The target is a Lon N-terminal domain-containing protein from Salibacter.

Target sequence: MTKKINDIGLFYLPLVVLPGESTTLHVFEARYKALIKESIDEEKPFGILLPLKMNREYGSLVRVNKITKSYHDGRFDVEIIGEDVFRHVQNIDNNDSLYDNAEIEPVKRERSKINDDLLNAYFEYSVKQLKHDPSYSFSKNMSIYELANKCELTMMEKYKLISTPQAKLQQNILLNHLNIVNALFKQEEALKQKFYLN

Starting binder sequence: SEEELERLRREADEKFAEIMRGIPELSKDVEDEDELEDRKDAVFEEAQEAGASARQLDEVLMALMDEGHRWAERKRQ

Predicted starting complex, target first:
Amino acid sequence: MTKKINDIGLFYLPLVVLPGESTTLHVFEARYKALIKESIDEEKPFGILLPLKMNREYGSLVRVNKITKSYHDGRFDVEIIGEDVFRHVQNIDNNDSLYDNAEIEPVKRERSKINDDLLNAYFEYSVKQLKHDPSYSFSKNMSIYELANKCELTMMEKYKLISTPQAKLQQNILLNHLNIVNALFKQEEALKQKFYLN
Amino acid sequence: SEEELERLRREADEKFAEIMRGIPELSKDVEDEDELEDRKDAVFEEAQEAGASARQLDEVLMALMDEGHRWAERKRQ
């Protein structure tokens, strides 16, 4: 039975942070300064939700790793790390809080080995476009999110991934992404050869 | 055909540009935050239906967030 978590602060941003992903936030609003301070002081995560109502069913559970820069006017930059994915249950009415708070559920991560189609598509992408030998860093036992973190997904593609918690479907999402990227690369390379031969 | 695909992409890019130009006017005369949220959702859906790329949809989402911030600032004043 999945345990619900109450009292998670919400930061609305055009950002999805996958588990294991790091990124930097520039913090300037008083409410979010308070959220970040509480997260640091209490050593607890907070949630990131997309700003559109239609994309708020799932979000990124993140933690502050460190403050990376402080400005004289009270702004600061902070490094955050994705800890998990959550399902939003409901906002909690709290008139004393500067930021929205929510009840959330952890999303159960299904374990599944990376299937051969996805492995092959990623190896093609890695060798041909990233110029990187994937045999040093790839494991069939890596999580789908670890693999996704190597694939340069857009924000909306990341949202599609976190909002589809079934492992088989997540692999299909990532496979479809890599198939498109690989096909576009082949088309681009074919055009280069056409112009060279002309 | 390649010409047909190129025309369809051009039409989608033109629709995307039209949608983006309309976003700064989206919150005009809106008093209710729920109405603004519904309008933002509708614009995003329109971009999806028009064939916007994943990168274009990211741009639409960021522009809608910026308009929401401008609305909130105007309402505070």

All structures and binding effects described here come from computational prediction, not from measurements at the bench.

## Variant 1: G22A and M65F

With G22A and M65F, the binder is predicted to bind much better than the starting design. Position 65, in the binder's third helix, keeps its contacts with target P14 and P51, and the phenylalanine also reaches L13. A broad, rigid ring plausibly covers this nonpolar patch more fully than methionine does. Position 22, in the first helix, stays clear of the target, although alanine may steady that helix. Elsewhere, binder D58 gains contact with target T154, and binder L64 eases away from target L52. The credit cannot be divided between the changes, and both are carried forward.

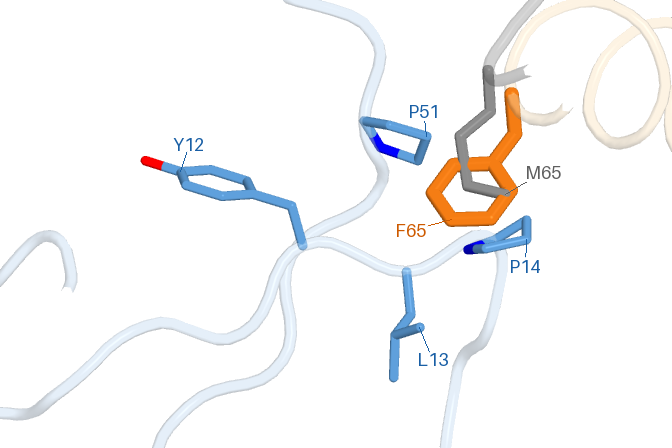
M65F beside target Y12, L13, P14 and P51, with the old side chain in gray, the new one in orange and target residues in blue. Dashes in these pictures mark polar contacts in a single prediction; the text goes by what most predictions agree on, which may be fewer bonds.

## Variant 2: L57M and F65L

L57M together with F65L is computed to be strongly unfavorable relative to the best design so far. In the third helix, methionine 57 settles against target M156, which leucine only grazed. Leucine 65 keeps target P14 and P51 but gives up L13. Binder D41 also loses its hydrogen bond to the backbone of target K53, and binder L61 loses target P51. The added contact at 57 apparently cannot offset these losses, and neither change is kept.

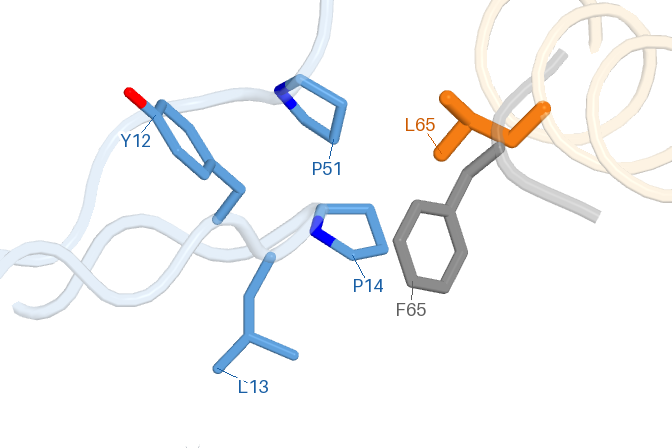
F65L with target Y12, L13, P14 and P51.

## Variant 3: E37F and M62R

The variant carrying E37F and M62R is predicted to bind far worse. Position 37, in the second helix, still lies against target K53, and position 62, in the third, still meets target P14. The visible loss is the hydrogen bond from binder D41 to the backbone of target M54. These contacts explain little of so large a drop. Removing an acid beside a lysine could be costly, as could placing a charge against a proline. Both changes are dropped.

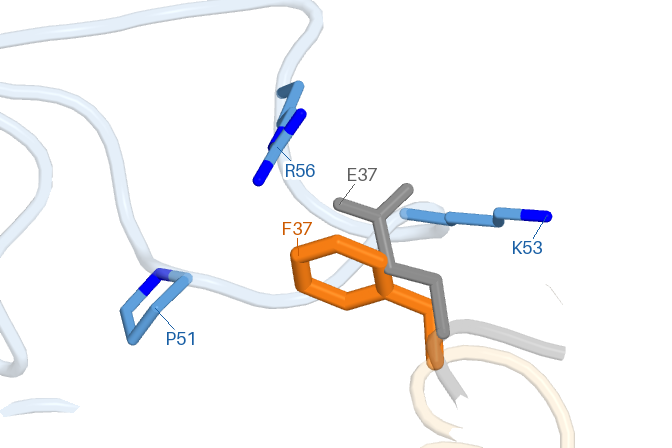
E37F with target P51, K53 and R56.

## Variant 4: D41W and A54N

Combining D41W with A54N is computed to be highly unfavorable. Binder D41, in the second helix, hydrogen-bonds to the backbone of target K53 and M54, whereas tryptophan only rests against M54. The salt bridge to target K53 shifts from binder D38 to D34, and binder E45 loses target M54. In the third helix, asparagine 54 adds contact with target T154 and a hydrogen bond to E157. The lost backbone bonds are therefore the likelier cause, and the pair is not adopted.

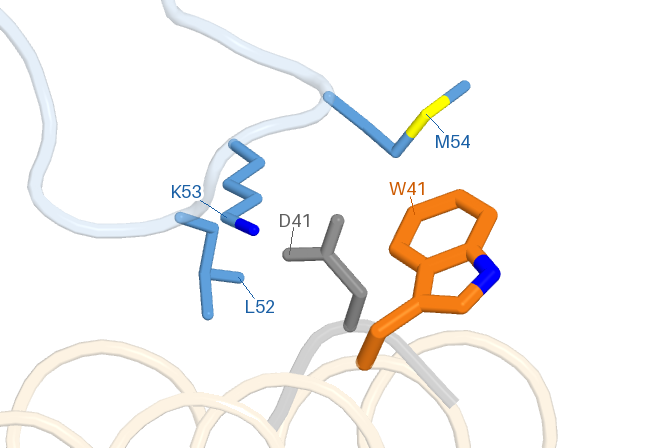
D41W with target L52, K53 and M54.

## Variant 5: L57F and D58S

With L57F and D58S, the design is predicted to bind much worse. The complex cannot be modelled reliably, so the new contacts are unknown. In the best design so far, binder D58 lies against target T154 and M155 and hydrogen-bonds to the backbone of M155 and M156. Serine may be too short to do this, and a ring at 57 may crowd target M156. Neither change goes forward.

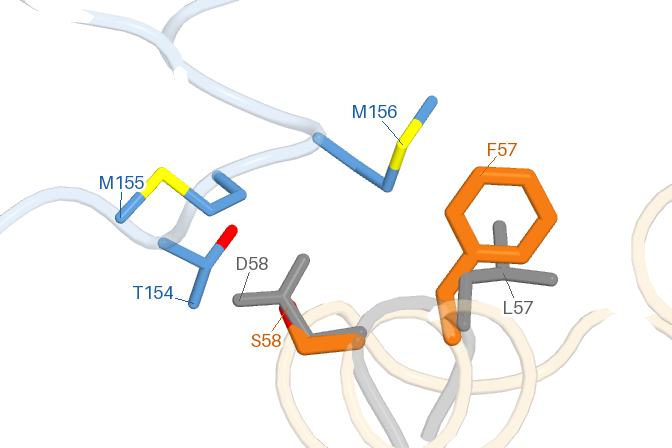
D58S and L57F laid onto the earlier design's pose, with target T154, M155 and M156.

## Variant 6: L61R and F65N

L61R and F65N together are computed to be very unfavorable. Again the binder's placement is too uncertain to read. Before the changes, binder L61 in the third helix sits against target P14, P51 and L52, next to the patch that F65 covers. A charged residue and a small polar one probably make poor partners for this nonpolar surface. The best design so far stands.

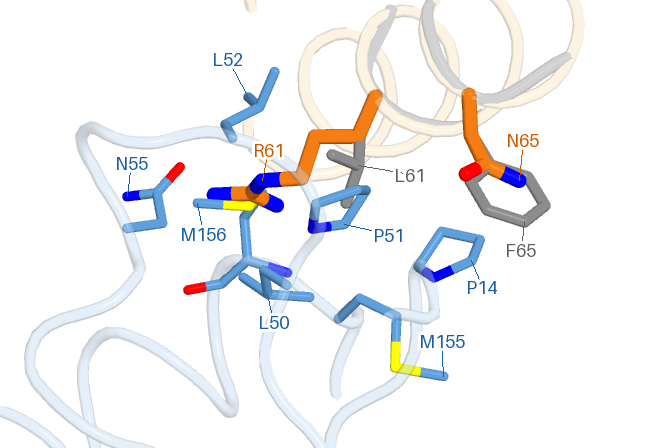
L61R and F65N laid onto the earlier design's pose, with target P14, L50, P51, L52, N55, M155 and M156.

## Variant 7: D41A, Q48E and L57K

A binder with D41A, Q48E and L57K is predicted to bind worse. Alanine 41 cannot make the aspartate's hydrogen bonds and only brushes target L52 and M54. Position 48, in the second helix, loses its faint contact with target M54, while lysine 57 stays marginal at target M156. The salt bridge to target K53 again moves from binder D38 to D34. Binder K40 gains target L52, but binder L61 loses target P14. As with tryptophan, the missing backbone bonds at 41 are a likely cause. All three changes are set aside.

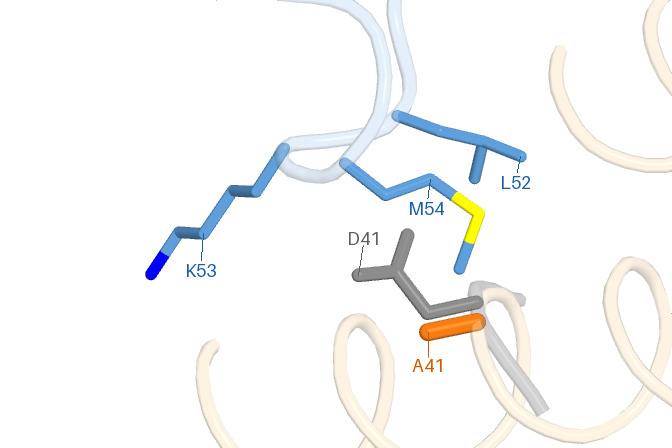
D41A with target L52, K53 and M54.

## Variant 8: D58N and F65M

Pairing D58N with F65M is computed to be markedly unfavorable. Asparagine is nearly the size of aspartate, yet it loses the hydrogen bonds to target M155 and M156 and hardly meets M155 at all. Those residues begin a helix, where exposed backbone NH groups generally favor a negative charge, so the carboxylate itself may matter. Returning to methionine at 65 also forfeits target L13. Either loss could contribute, and neither change is retained.

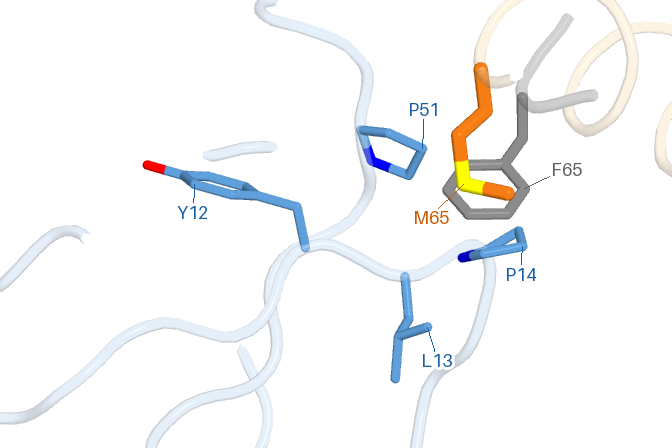
F65M with target Y12, L13, P14 and P51.

## Variant 9: E45L and A54N

E45L with A54N gives a design that is predicted to bind better. Position 45, in the second helix, still touches target M54, now with a nonpolar side chain that should suit methionine. Binder A54 only rested against target E157, whereas asparagine hydrogen-bonds to it and also reaches T154. A54N made the same contacts in variant 4, which points to D41W as the liability there, though neither change is tested alone. E45L and A54N both enter the best design so far.

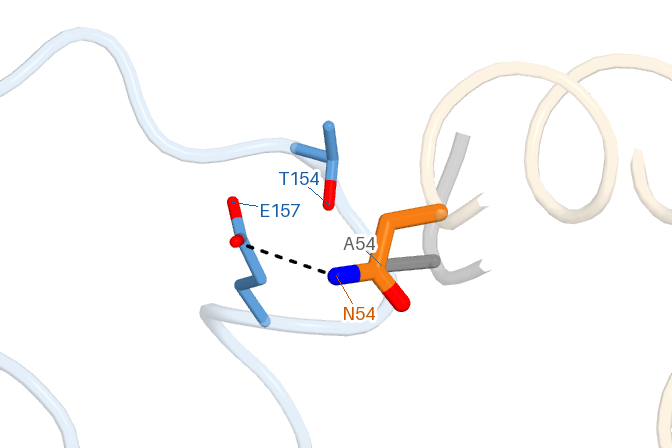
A54N with target T154 and E157.

## Variant 10: F44N and L64F

Introducing F44N and L64F is computed to be strongly unfavorable. Binder F44, in the second helix, spans target L52, M54 and M156. Asparagine no longer reaches M156 and puts a polar group in a nonpolar setting. Phenylalanine 64 in the third helix makes firmer contact with target L52, and binder L61 gains target L50. Binder K40 hydrogen-bonds to the backbone of target P51 but comes close to the similarly charged R56. Losing the ring at 44 probably outweighs the gains, and both changes are discarded.

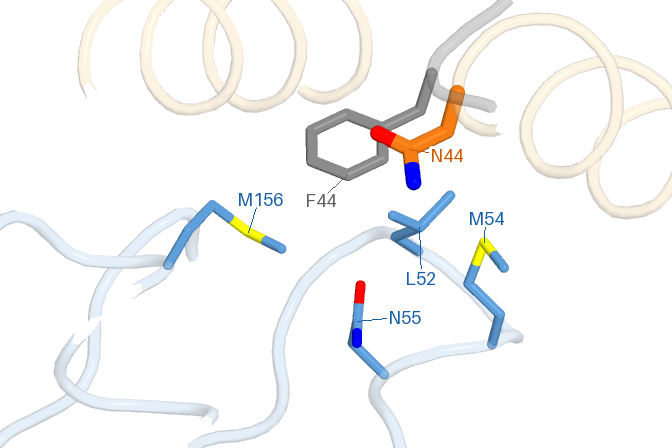
F44N with target L52, M54, N55 and M156.

## Variant 11: L64Q and F65N

This variant, with L64Q and F65N, is predicted to bind worse. Glutamine 64 skims target L52 much as leucine did, while asparagine 65 keeps target P14 but loses L13 and P51. Binder M62 gains target M155, but binder L45 loses target M54, and binder N54 loses its hydrogen bond to target E157. F65N still allows a defined complex here, which suggests that L61R added to the disruption in variant 6. Neither change is kept.

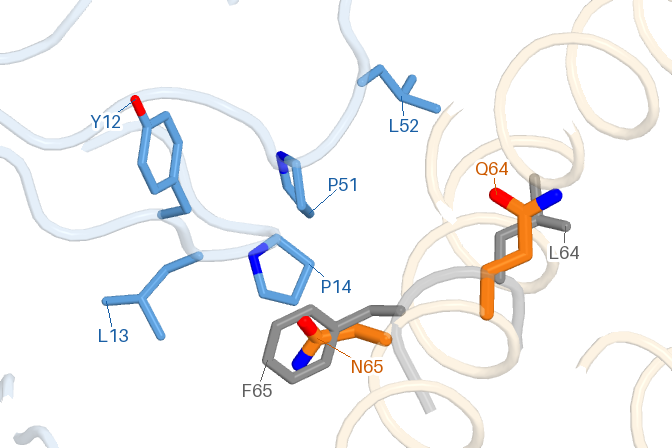
F65N and L64Q with target Y12, L13, P14, P51 and L52.

## Variant 12: R55F, L57M and F65A

R55F, L57M and F65A are jointly computed to be unfavorable. In the third helix, phenylalanine 55 has less contact with target T154 than arginine had, and methionine 57 this time only grazes target M156. Alanine 65 stays against target P14 and P51 but falls short of L13. Binder H69 gains target E29, and binder K40 again bonds to the target P51 backbone close to R56. The drop is milder than with leucine at 65, so side-chain size there does not alone explain the outcomes. The best design so far is unchanged.

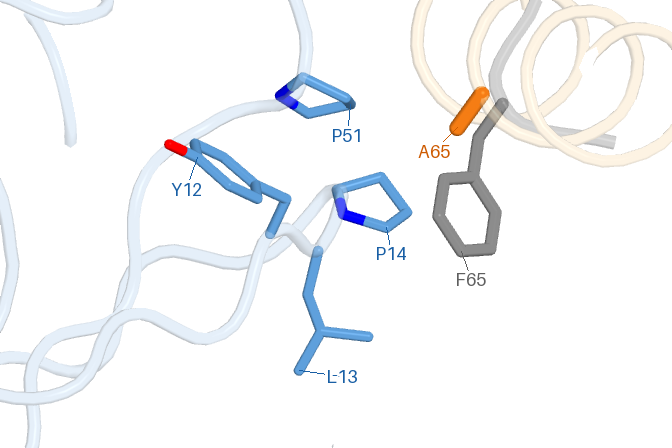
F65A with target Y12, L13, P14 and P51.

## Variant 13: E37T, Q48Y and F65V

With E37T, Q48Y and F65V, the binder is predicted to bind far worse. In the best design so far, binder E37 forms a salt bridge with target R56, while the neutral threonine merely leans on K53. Tyrosine 48 finds no lasting partner, and valine 65 retains only target P14. Binder L61 gains target M155, but that seems a poor trade for a charge pair and much of the nonpolar patch. None of the changes is carried forward.

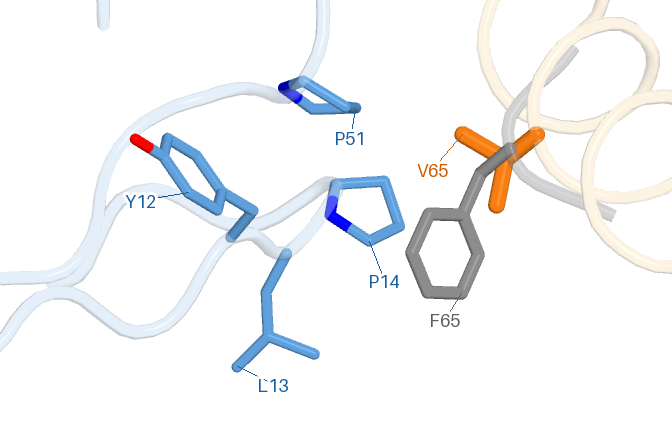
F65V with target Y12, L13, P14 and P51.

## Variant 14: D58S and F65M

The combination of D58S and F65M is computed to be very unfavorable. Serine 58 makes none of the aspartate's backbone hydrogen bonds and only brushes target P14 and M155. Methionine 65 holds only target P51, and binder N54 parts from target E157. Binder L61 gains target M155, and binder H69 hydrogen-bonds to target R31. Serine, like asparagine, appears unable to anchor the start of the target helix, although F65M clouds both comparisons. Both changes are dropped.

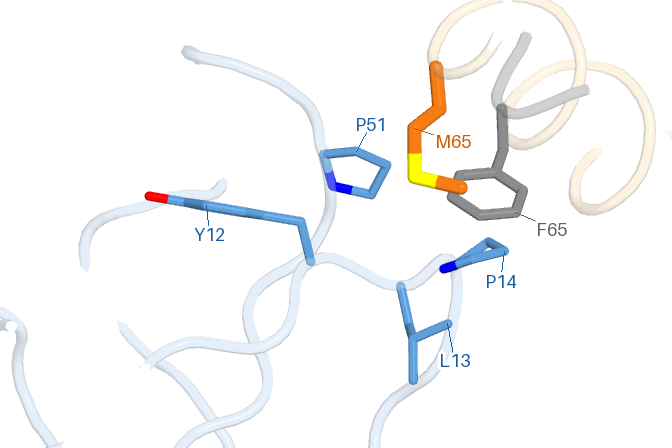
F65M with target Y12, L13, P14 and P51.

## Variant 15: K40M, L61M and H69Q

The design with K40M, L61M and H69Q is predicted to bind better. In the second helix, lysine 40 only skirted target P51 and L52, whereas methionine lies against L52 and removes a positive charge near this basic loop. Methionine 61 keeps target P14, P51 and L52 and adds L50 and M155, plausibly because its flexible chain fits among them. In the third helix, position 69 trades contact with target F28 for a hydrogen bond to E29. Any of these could contribute, and all three changes are kept.

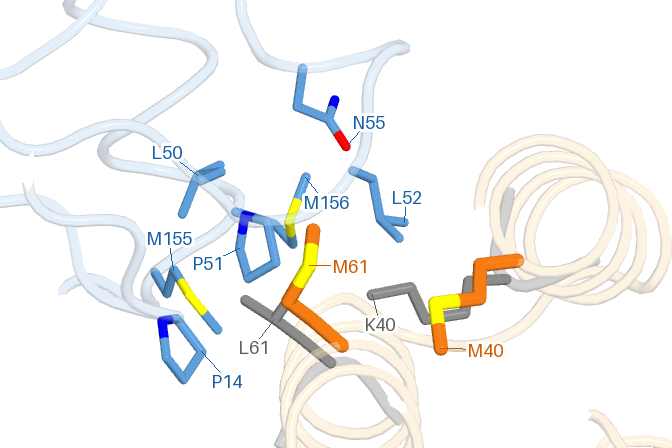
L61M and K40M with target P14, L50, P51, L52, N55, M155 and M156.

## The resulting design

Variant 15 is the best design overall. It carries G22A, K40M, E45L, A54N, L61M, M65F and H69Q, has a confidently modelled interface, and is predicted to bind much better than the starting design.

Final binder sequence: SEEELERLRREADEKFAEIMRAIPELSKDVEDEDELEDRMDAVFLEAQEAGASNRQLDEVMMALFDEGQRWAERKRQ

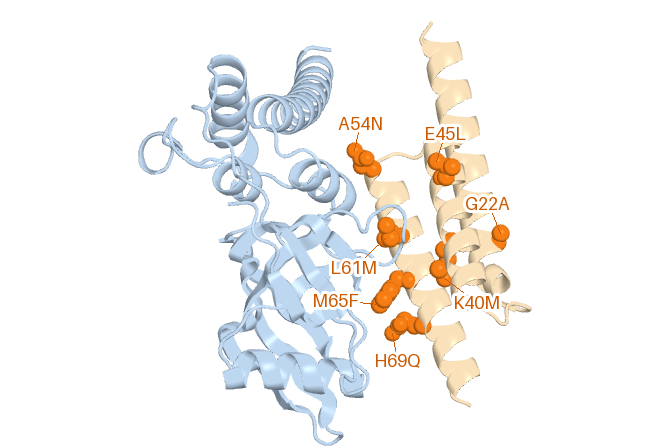
The whole final complex, with the target in pale blue, the binder in pale orange and side chains that differ from the start as orange spheres.

## What this target wants

The predictions favor a nonpolar center supplied by the binder's second and third helices. Binder F65 covers target L13, P14 and P51, and no replacement is seen to reach L13. Binder F44 spans target L52, M54 and M156, binder M61 fits among target P14, L50, P51, L52 and M155, and binder M40, M62 and L64 border them.

Around this center, the predictions favor aspartate at binder 41 for the backbone of target K53 and M54, and at binder 58 for that of target M155 and M156. Acids at binder 37 and 38 pair with target R56 and K53. At the edges, binder N54 and Q69 offer polar side chains to target E157 and E29. Support for N54 and L45 is less firm, since the final model shows neither the N54 hydrogen bond nor the L45 contact.

The changes to avoid are replacing either anchoring aspartate, removing the acid at 37 or the rings at 44 and 65, and placing arginine at 61 or 62. Each appears only in variants predicted to bind worse, though always alongside other changes, so the individual assignments remain inferences.